Biochemist: The target is a BrnT family toxin from unclassified Candidatus Melainabacteria: MFYHEFEWDDGNEPKVSIRASLEEVESAFYDRKKKTLRTYFNRYEMYARTGSGRYLFVVYQRKAGGIIRVISVRNMTRNNKRYYRRK

The starting antibody Fv, numbered sequentially along each chain, is: VH: EVQLVESGAEVKKPGSSVKVSCMASGGKYRSLGASWVRQAPGQGLEWMGGITLPLGTANYAQKFQGRVTITADASTSTVYMELSSLRSEDTAVYYCARLFAYGSDDLDGEVTLVWGQGTTVTVSS VL: QSALTQPASLSGSPGQSITISCSGSSSDVDKDSSFSWYQQHPGKAPKLIIYDVNKRASGVSDRLSGSKSGTTASLTISGLQAEDEADYYCSSIYEGFTEVFGGGTKLTVL

This is the structural model for those sequences.
Amino acid sequence: MFYHEFEWDDGNEPKVSIRASLEEVESAFYDRKKKTLRTYFNRYEMYARTGSGRYLFVVYQRKAGGIIRVISVRNMTRNNKRYYRRK
Amino acid sequence: EVQLVESGAEVKKPGSSVKVSCMASGGKYRSLGASWVRQAPGQGLEWMGGITLPLGTANYAQKFQGRVTITADASTSTVYMELSSLRSEDTAVYYCARLFAYGSDDLDGEVTLVWGQGTTVTVSS
Amino acid sequence: QSALTQPASLSGSPGQSITISCSGSSSDVDKDSSFSWYQQHPGKAPKLIIYDVNKRASGVSDRLSGSKSGTTASLTISGLQAEDEADYYCSSIYEGFTEVFGGGTKLTVL
Repeated sequence: MFYHEFEWDDGNEPKVSIRASLEEVESAFYDRKKKTLRTYFNRYEMYARTGSGRYLFVVYQRKAGGIIRVISVRNMTRNNKRYYRRK
Repeated sequence: EVQLVESGAEVKKPGSSVKVSCMASGGKYRSLGASWVRQAPGQGLEWMGGITLPLGTANYAQKFQGRVTITADASTSTVYMELSSLRSEDTAVYYCARLFAYGSDDLDGEVTLVWGQGTTVTVSS
Repeated sequence: QSALTQPASLSGSPGQSITISCSGSSSDVDKDSSFSWYQQHPGKAPKLIIYDVNKRASGVSDRLSGSKSGTTASLTISGLQAEDEADYYCSSIYEGFTEVFGGGTKLTVL
């Protein structure tokens, strides 16, 4: 069983927790059907469902050692859901 | 290594539009996105907007919202910027800066940022 | 007015170290802002030298380093050489790739 490690601090936790609990956001990273696009050197967009079934759009960085730092979270748009469901 | 070629210099009248192209060639790559950055004579760099791929979602600096359109054509590996309602203050060099990934699906693989040579746009009567 | 403030000019002597600052307001820059630095010689396109605060672009000398404290990024150039004389721009990247540039710093090597 693999586990993701997350970095949370007073720089990202407040802005993310307004949109979803940190546990809910972390659960989205375990979605086996998630789609991830690389948008910059170490920045990524992830289209994923949470453990509770929410459709999230997550912007994150990968830090040294594979540690995930979430930058922003929002609900998927209709177009985002269309992309997420593509085979 | 990938190379970028921007379209040639333009001389435009006030009130017209300009469309600058930025074509990528050389090697095997995936385009992650592009930005357009301009520089008026003797001035600094100014971000105009960018586009993410493959969705083709564009976003623009507030200053240019409503006047700039950024698009991409995957079949020709070309990104475009169109600026409308030109004024003399739009006289500048217009750069494309494009981000590329190499390899098939490695999210940890190499990424490079490549700049075009710049396109001089002169707006005068 | 730029959202990122840089000194307009700086100078240093060959062999010295110099630091260029890049400050954003707390309302426009947060702890997750990804700072980049570009070098531009006269008549040339900008060249990325530092990304993600402190990572050197391919082929960039280890004399160049980046750091951040709060909403202020810094570019340090050690062992100044004549070829370091150029304009330097910081940028801040939000959310994916939305980018804002600083006003630029003209570095002179005396």

How does it sit?

Structural biologist: Heavy-chain CDR-H3 lies along target Thr36 to Tyr44, hydrogen-bonding to Arg38 and Tyr44. Both chains surround target Phe41, while light-chain carboxylates pair with target Lys15, Arg69 and Arg74. Structures and outcomes alike are computed, not measured, with each effect inferred by comparing predicted interfaces.

Biochemist: Heavy-chain Gly109 bonds through its backbone to target Arg38, and light-chain Tyr51 rests against Phe41. Can heavy-chain G109W + light-chain Y51W out-bind the start, our reference?

Structural biologist: No, it is predicted to fall short. Its placement is uncertain; either tryptophan might crowd the interface.

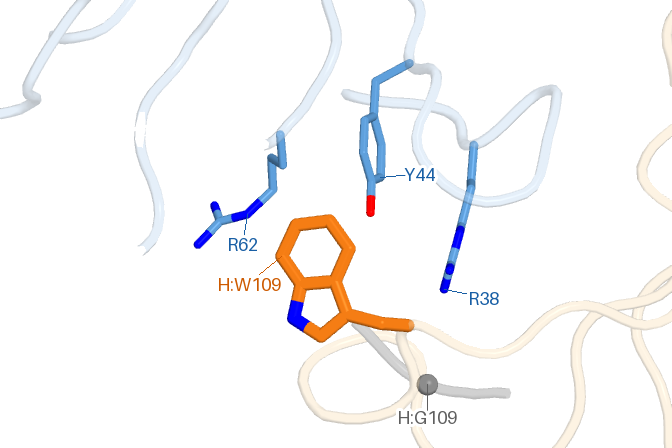
Heavy-chain G109W overlaid on the earlier pose near Arg38, Tyr44 and Arg62, with the old side chain gray, the new orange and target residues blue. These views use one predicted model apiece and draw its polar contacts as dashes; some don't hold up in repeat predictions, and the text doesn't count them.

Biochemist: Heavy-chain Leu55 touches target Tyr83, and light-chain Asp52 hydrogen-bonds to Asn42. Is heavy-chain L55W + light-chain D52R a stronger binder or a weaker one?

Structural biologist: Far weaker, by prediction, with no reliable pose. Added bulk or reversed charge could be responsible.

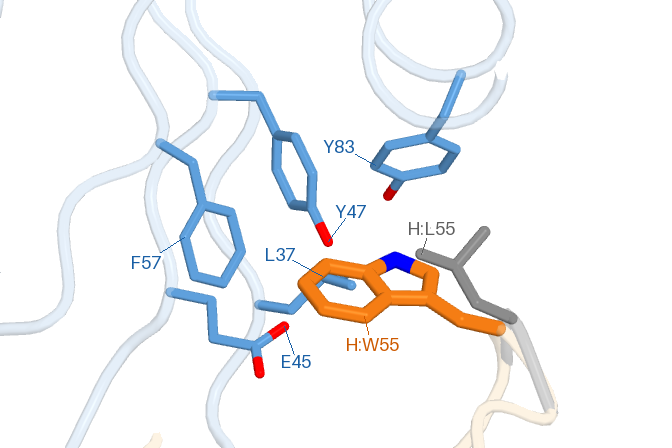
Heavy-chain L55W overlaid on the earlier pose near target Leu37, Tyr47 and Tyr83.

Biochemist: Light-chain Ser33 only grazes target Arg43. Does S33W show enhanced affinity?

Structural biologist: No, predicted affinity is comparable. Tryptophan also just brushes Arg43, so its ring apparently goes unused.

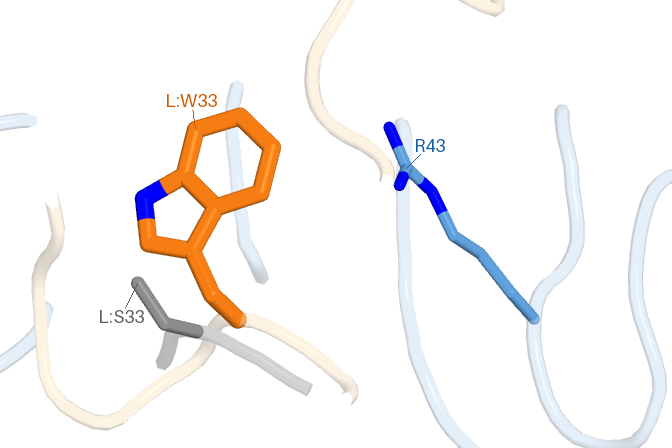
Light-chain S33W beside target Arg43.

Biochemist: Light-chain Ile93 meets target Tyr40, while Gly96 has no steady partner. How does I93Y + G96S compare?

Structural biologist: It probably outperforms the reference in predicted binding, and replaces it. Tyr93 spreads across target Tyr40, Phe41 and Arg43, and Ser96 hydrogen-bonds to Glu45. Neighbouring light-chain Tyr94 now engages target Arg43 and Ile71. A broader ring and new polar bonds plausibly help, but their shares are unknown.

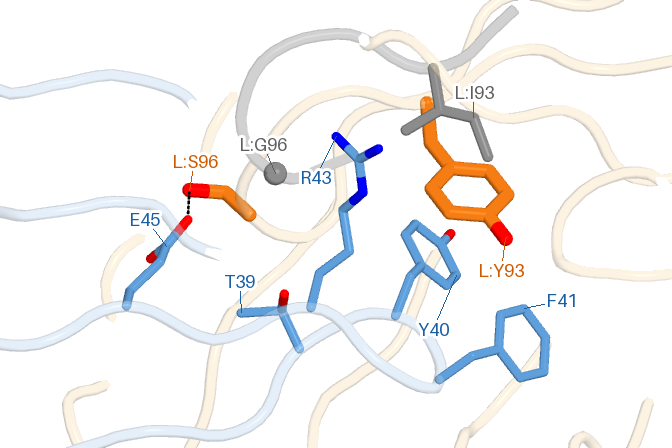
Light-chain I93Y + G96S among target Thr39, Tyr40, Phe41, Arg43 and Glu45.

Biochemist: Heavy-chain Leu55 now contacts target Leu37 and Tyr83, Gly109 holds Arg38, and light-chain Phe97 covers Thr39 and Tyr40. Will heavy-chain L55I + G109Y with light-chain F97S engage more strongly?

Structural biologist: No, less strongly in the model. Ile55 adds target Tyr47 and Tyr109 leans on Arg38, but Ser97 loses hold, and heavy-chain Leu107 drops its Arg38 backbone bond. The losses may outweigh the gains.

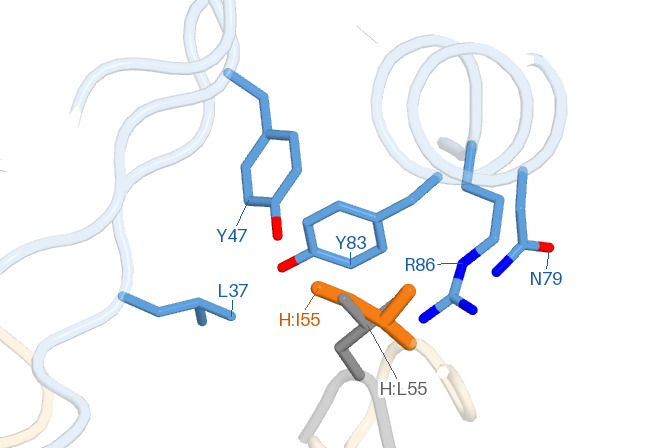
Heavy-chain L55I near target Leu37, Tyr47 and Tyr83.

Biochemist: Heavy-chain Thr52 and Pro54 touch target Leu37; light-chain Tyr94 bonds to Lys15, Arg43 and Ile71. Can heavy-chain T52S + P54K with light-chain Y94F out-bind the reference?

Structural biologist: No, the prediction is a tie. Lys54 keeps Leu37, Ser52 lets go, and Phe94 merely skims Arg43 and Val59. Tyr94's bonds may be dispensable.

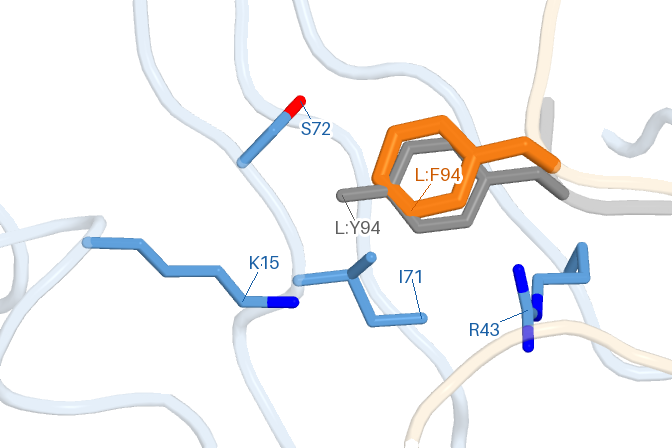
Light-chain Y94F near target Lys15, Arg43 and Ile71.

Biochemist: Take those heavy-chain Leu37 contacts again, plus light-chain Ser34, which brushes target Arg43. Is heavy-chain T52N + P54K with light-chain S34D stronger or weaker?

Structural biologist: A stronger predicted binder, and our new reference. Asn52 grazes Leu37 and Thr39, Lys54 retains Leu37, and Asp34 meets Tyr40. Heavy-chain Asp106 gains a backbone bond to target Arg38. Aspartate may suit this basic neighbourhood, though no swap is isolated.

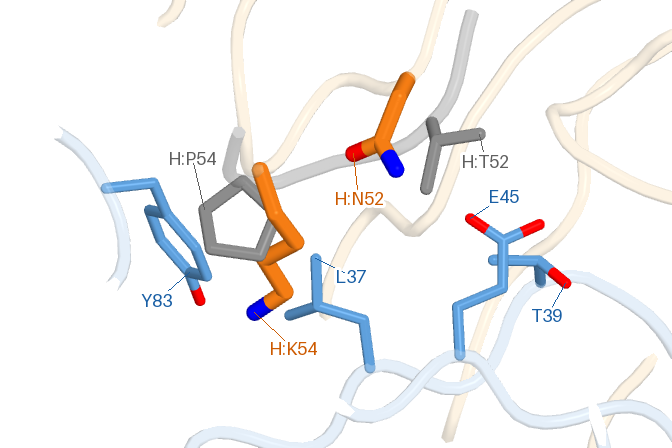
Heavy-chain T52N + P54K near target Leu37, Thr39 and Glu45.

Biochemist: Heavy-chain Asp106 has that Arg38 bond, and light-chain Ser33 still skims Arg43. Does heavy-chain D106I + light-chain S33K enhance affinity?

Structural biologist: No, computed affinity is diminished. Both positions keep their contacts, and light-chain Asp34 pairs with target Arg43, but light-chain Asp30 loses Lys15. Making the binder more positive may be unhelpful against this basic surface.

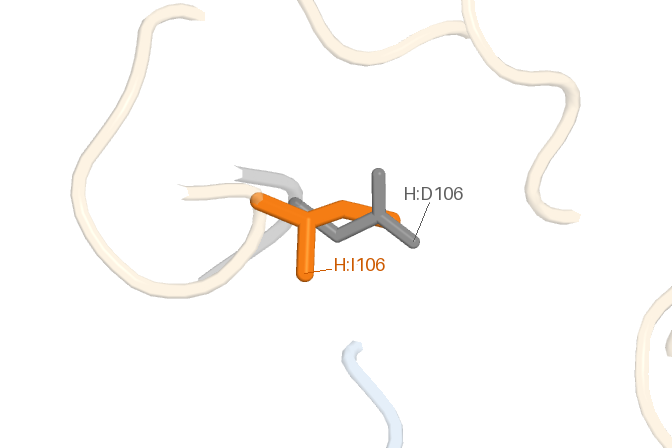
Heavy-chain D106I, with no target residue close enough to draw.

Biochemist: Heavy-chain Tyr29 makes no lasting target contact. How does Y29S fare?

Structural biologist: It probably matches the reference in the model. Serine finds no partner either, suggesting the position lies outside the interface.

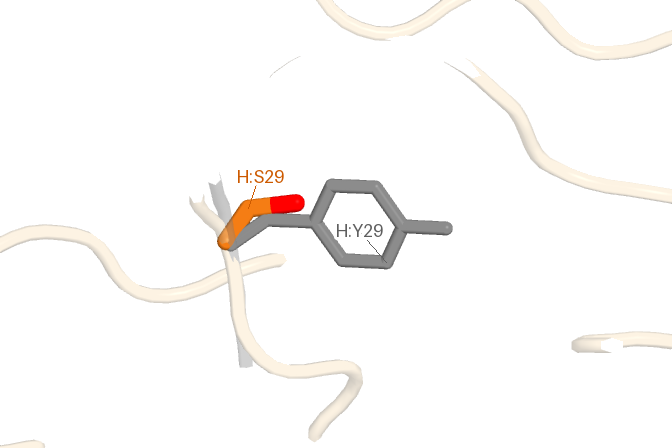
Heavy-chain Y29S, with no target residue within drawing range.

Biochemist: Heavy-chain Asp106 and Gly109 bond to target Arg38, and light-chain Asp34 touches Tyr40. Will heavy-chain D106Y + G109Q with light-chain D34F engage more strongly?

Structural biologist: No, far less strongly, the prediction says, and its pose is unresolved. Losing acidic groups or crowding position 109 could each contribute.

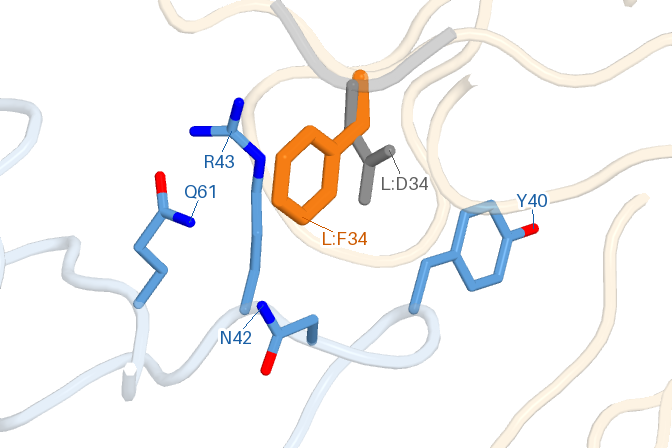
Light-chain D34F near target Tyr40, Asn42 and Arg43.

Biochemist: Light-chain Tyr94 lies against target Ile71 and bonds through its backbone to Arg43. Can Y94L out-bind the reference?

Structural biologist: Yes, it is predicted to, and becomes the reference. Yet Leu94 has no steady target contact, and light-chain Asp34 and Ser36 lose Tyr40. The contacts don't explain this gain.

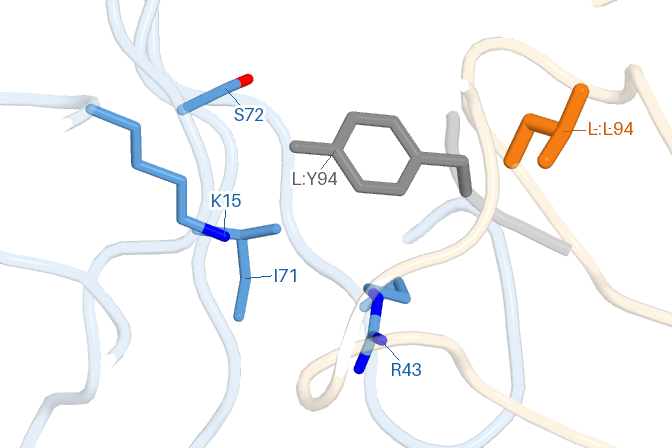
Light-chain Y94L near target Lys15, Arg43 and Ile71.

Biochemist: Light-chain Tyr51, in the framework, flanks target Phe41. Is Y51E stronger or weaker?

Structural biologist: Much weaker, as modelled. Glutamate still reaches Phe41, but a charge is presumably a poor substitute for a ring beside that greasy side chain. Heavy-chain Leu107 also loses a backbone bond to target Arg62.

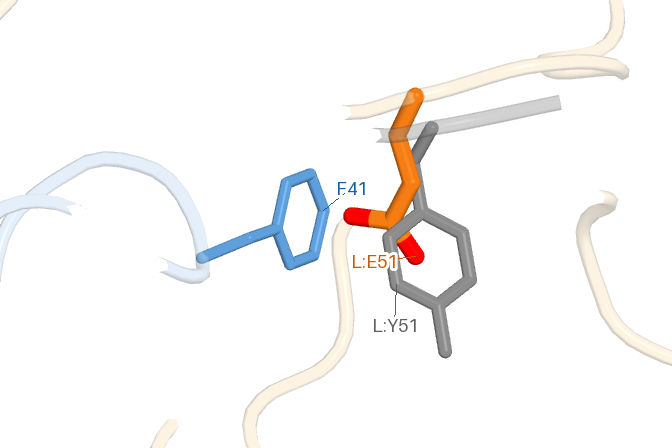
Light-chain Y51E beside target Phe41.

Biochemist: Light-chain Tyr93 now hydrogen-bonds to target Thr39's backbone and side chain, and contacts Tyr40 and Arg43. Does Y93W enhance affinity?

Structural biologist: No, predicted affinity drops. Tryptophan keeps Tyr40 and the Thr39 backbone bond but loses the side-chain bond and Arg43. Tyrosine's shape and hydroxyl seem to fit better.

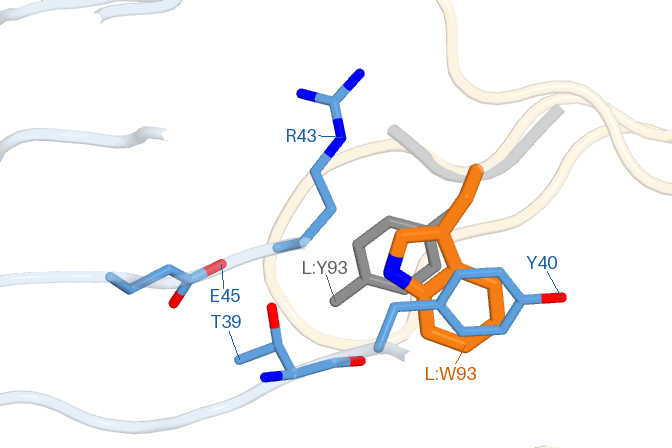
Light-chain Y93W among target Thr39, Tyr40 and Arg43.

Biochemist: Heavy-chain Leu107 nestles against target Thr36, Arg38 and Tyr44, with backbone bonds to Arg38, Tyr44 and Arg62; Gly109 also holds Arg38. How does L107W + G109W compare?

Structural biologist: It probably underperforms badly, going by the prediction. Trp107 has no stable contact, Trp109 hardly reaches Arg38, and heavy-chain Asp106 loses its bond there. The rings likely cannot fit where the loop hugs the target.

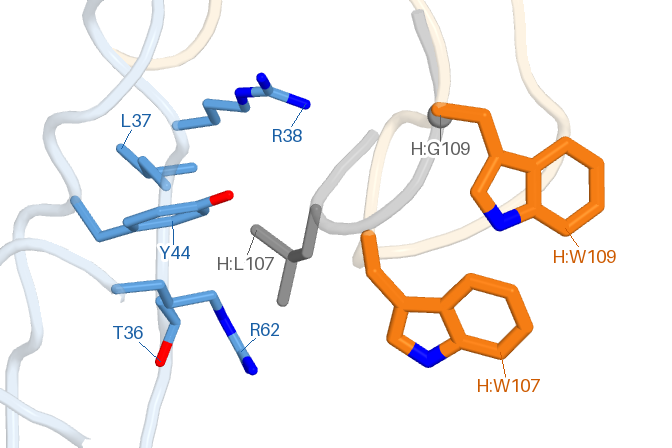
Heavy-chain L107W + G109W near target Thr36, Arg38, Tyr44 and Arg62.

Biochemist: Take heavy-chain Leu107 again, with light-chain Lys31, which touches target Gly11. Will heavy-chain L107E + light-chain K31D engage more strongly?

Structural biologist: No, modelled binding is far weaker. Glu107 keeps Tyr44 and forms a salt bridge with Arg62, but abandons Thr36 and Arg38, while Asp31 loses Gly11. An ion pair may not repay leucine's lost fit, though either swap could hurt.

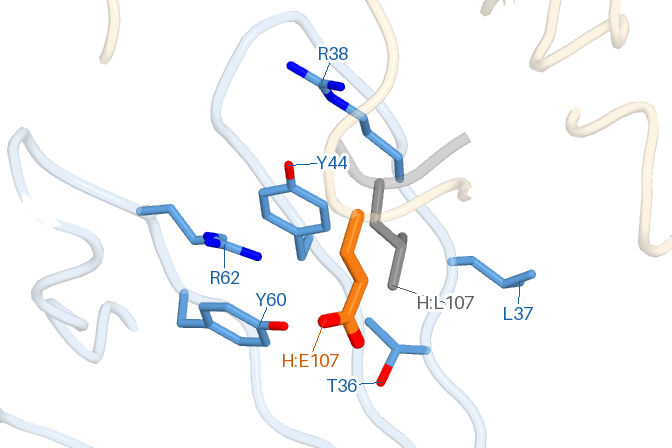
Heavy-chain L107E near target Thr36, Arg38, Tyr44 and Arg62.

Biochemist: Heavy-chain Val111 sits against target Arg38 and Phe41. Can V111Q out-bind the reference?

Structural biologist: No, it is predicted to fall far short. Glutamine keeps both contacts and bonds to the Thr39 and Phe41 backbone, but heavy-chain Asp106 and Leu107 lose their bonds to Arg38, and Leu107 its bond to Arg62. The longer, polar side chain seemingly unseats the loop.

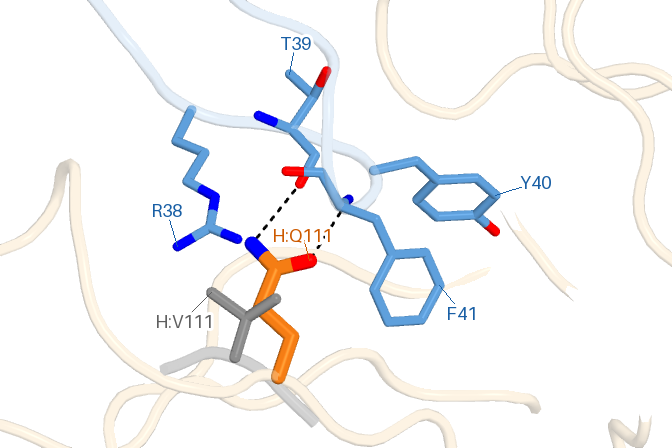
Heavy-chain V111Q among target Arg38, Thr39, Tyr40 and Phe41.

Biochemist: Which design is best overall?

Structural biologist: The one carrying heavy-chain T52N + P54K and light-chain S34D + I93Y + Y94L + G96S. Its interface is confidently modelled, and its predicted binding is far better than the start's: VH: EVQLVESGAEVKKPGSSVKVSCMASGGKYRSLGASWVRQAPGQGLEWMGGINLKLGTANYAQKFQGRVTITADASTSTVYMELSSLRSEDTAVYYCARLFAYGSDDLDGEVTLVWGQGTTVTVSS VL: QSALTQPASLSGSPGQSITISCSGSSSDVDKDSDFSWYQQHPGKAPKLIIYDVNKRASGVSDRLSGSKSGTTASLTISGLQAEDEADYYCSSYLESFTEVFGGGTKLTVL

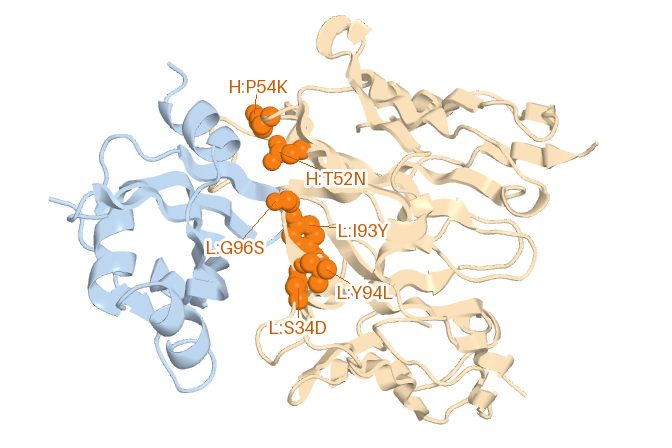
The final complex, target pale blue and binder pale orange, with side chains changed from the start as orange spheres.

Biochemist: What does this target want from a binder?

Structural biologist: The predictions favor CDR-H3 lying close against target Arg38, Tyr44 and Arg62, with compact, nonpolar heavy-chain Leu107 and Val111. Gly109 seems worth keeping, although it never changes alone. Target Phe41 suits a hydrophobic surround, including heavy-chain Leu99 and Leu113 and light-chain Leu48 and Tyr51.

In the light chain, they favor tyrosine at 93 against target Thr39 and Tyr40, leucine over tyrosine at 94, and possibly serine at 96 for target Glu45. Carboxylates at light-chain 30, 32 and 95 and heavy-chain 108 meet the target's basic residues.

They disfavor bulk where CDR-H3 meets the target, glutamate at light-chain 51, and new polar contacts that cost the loop its backbone bonds.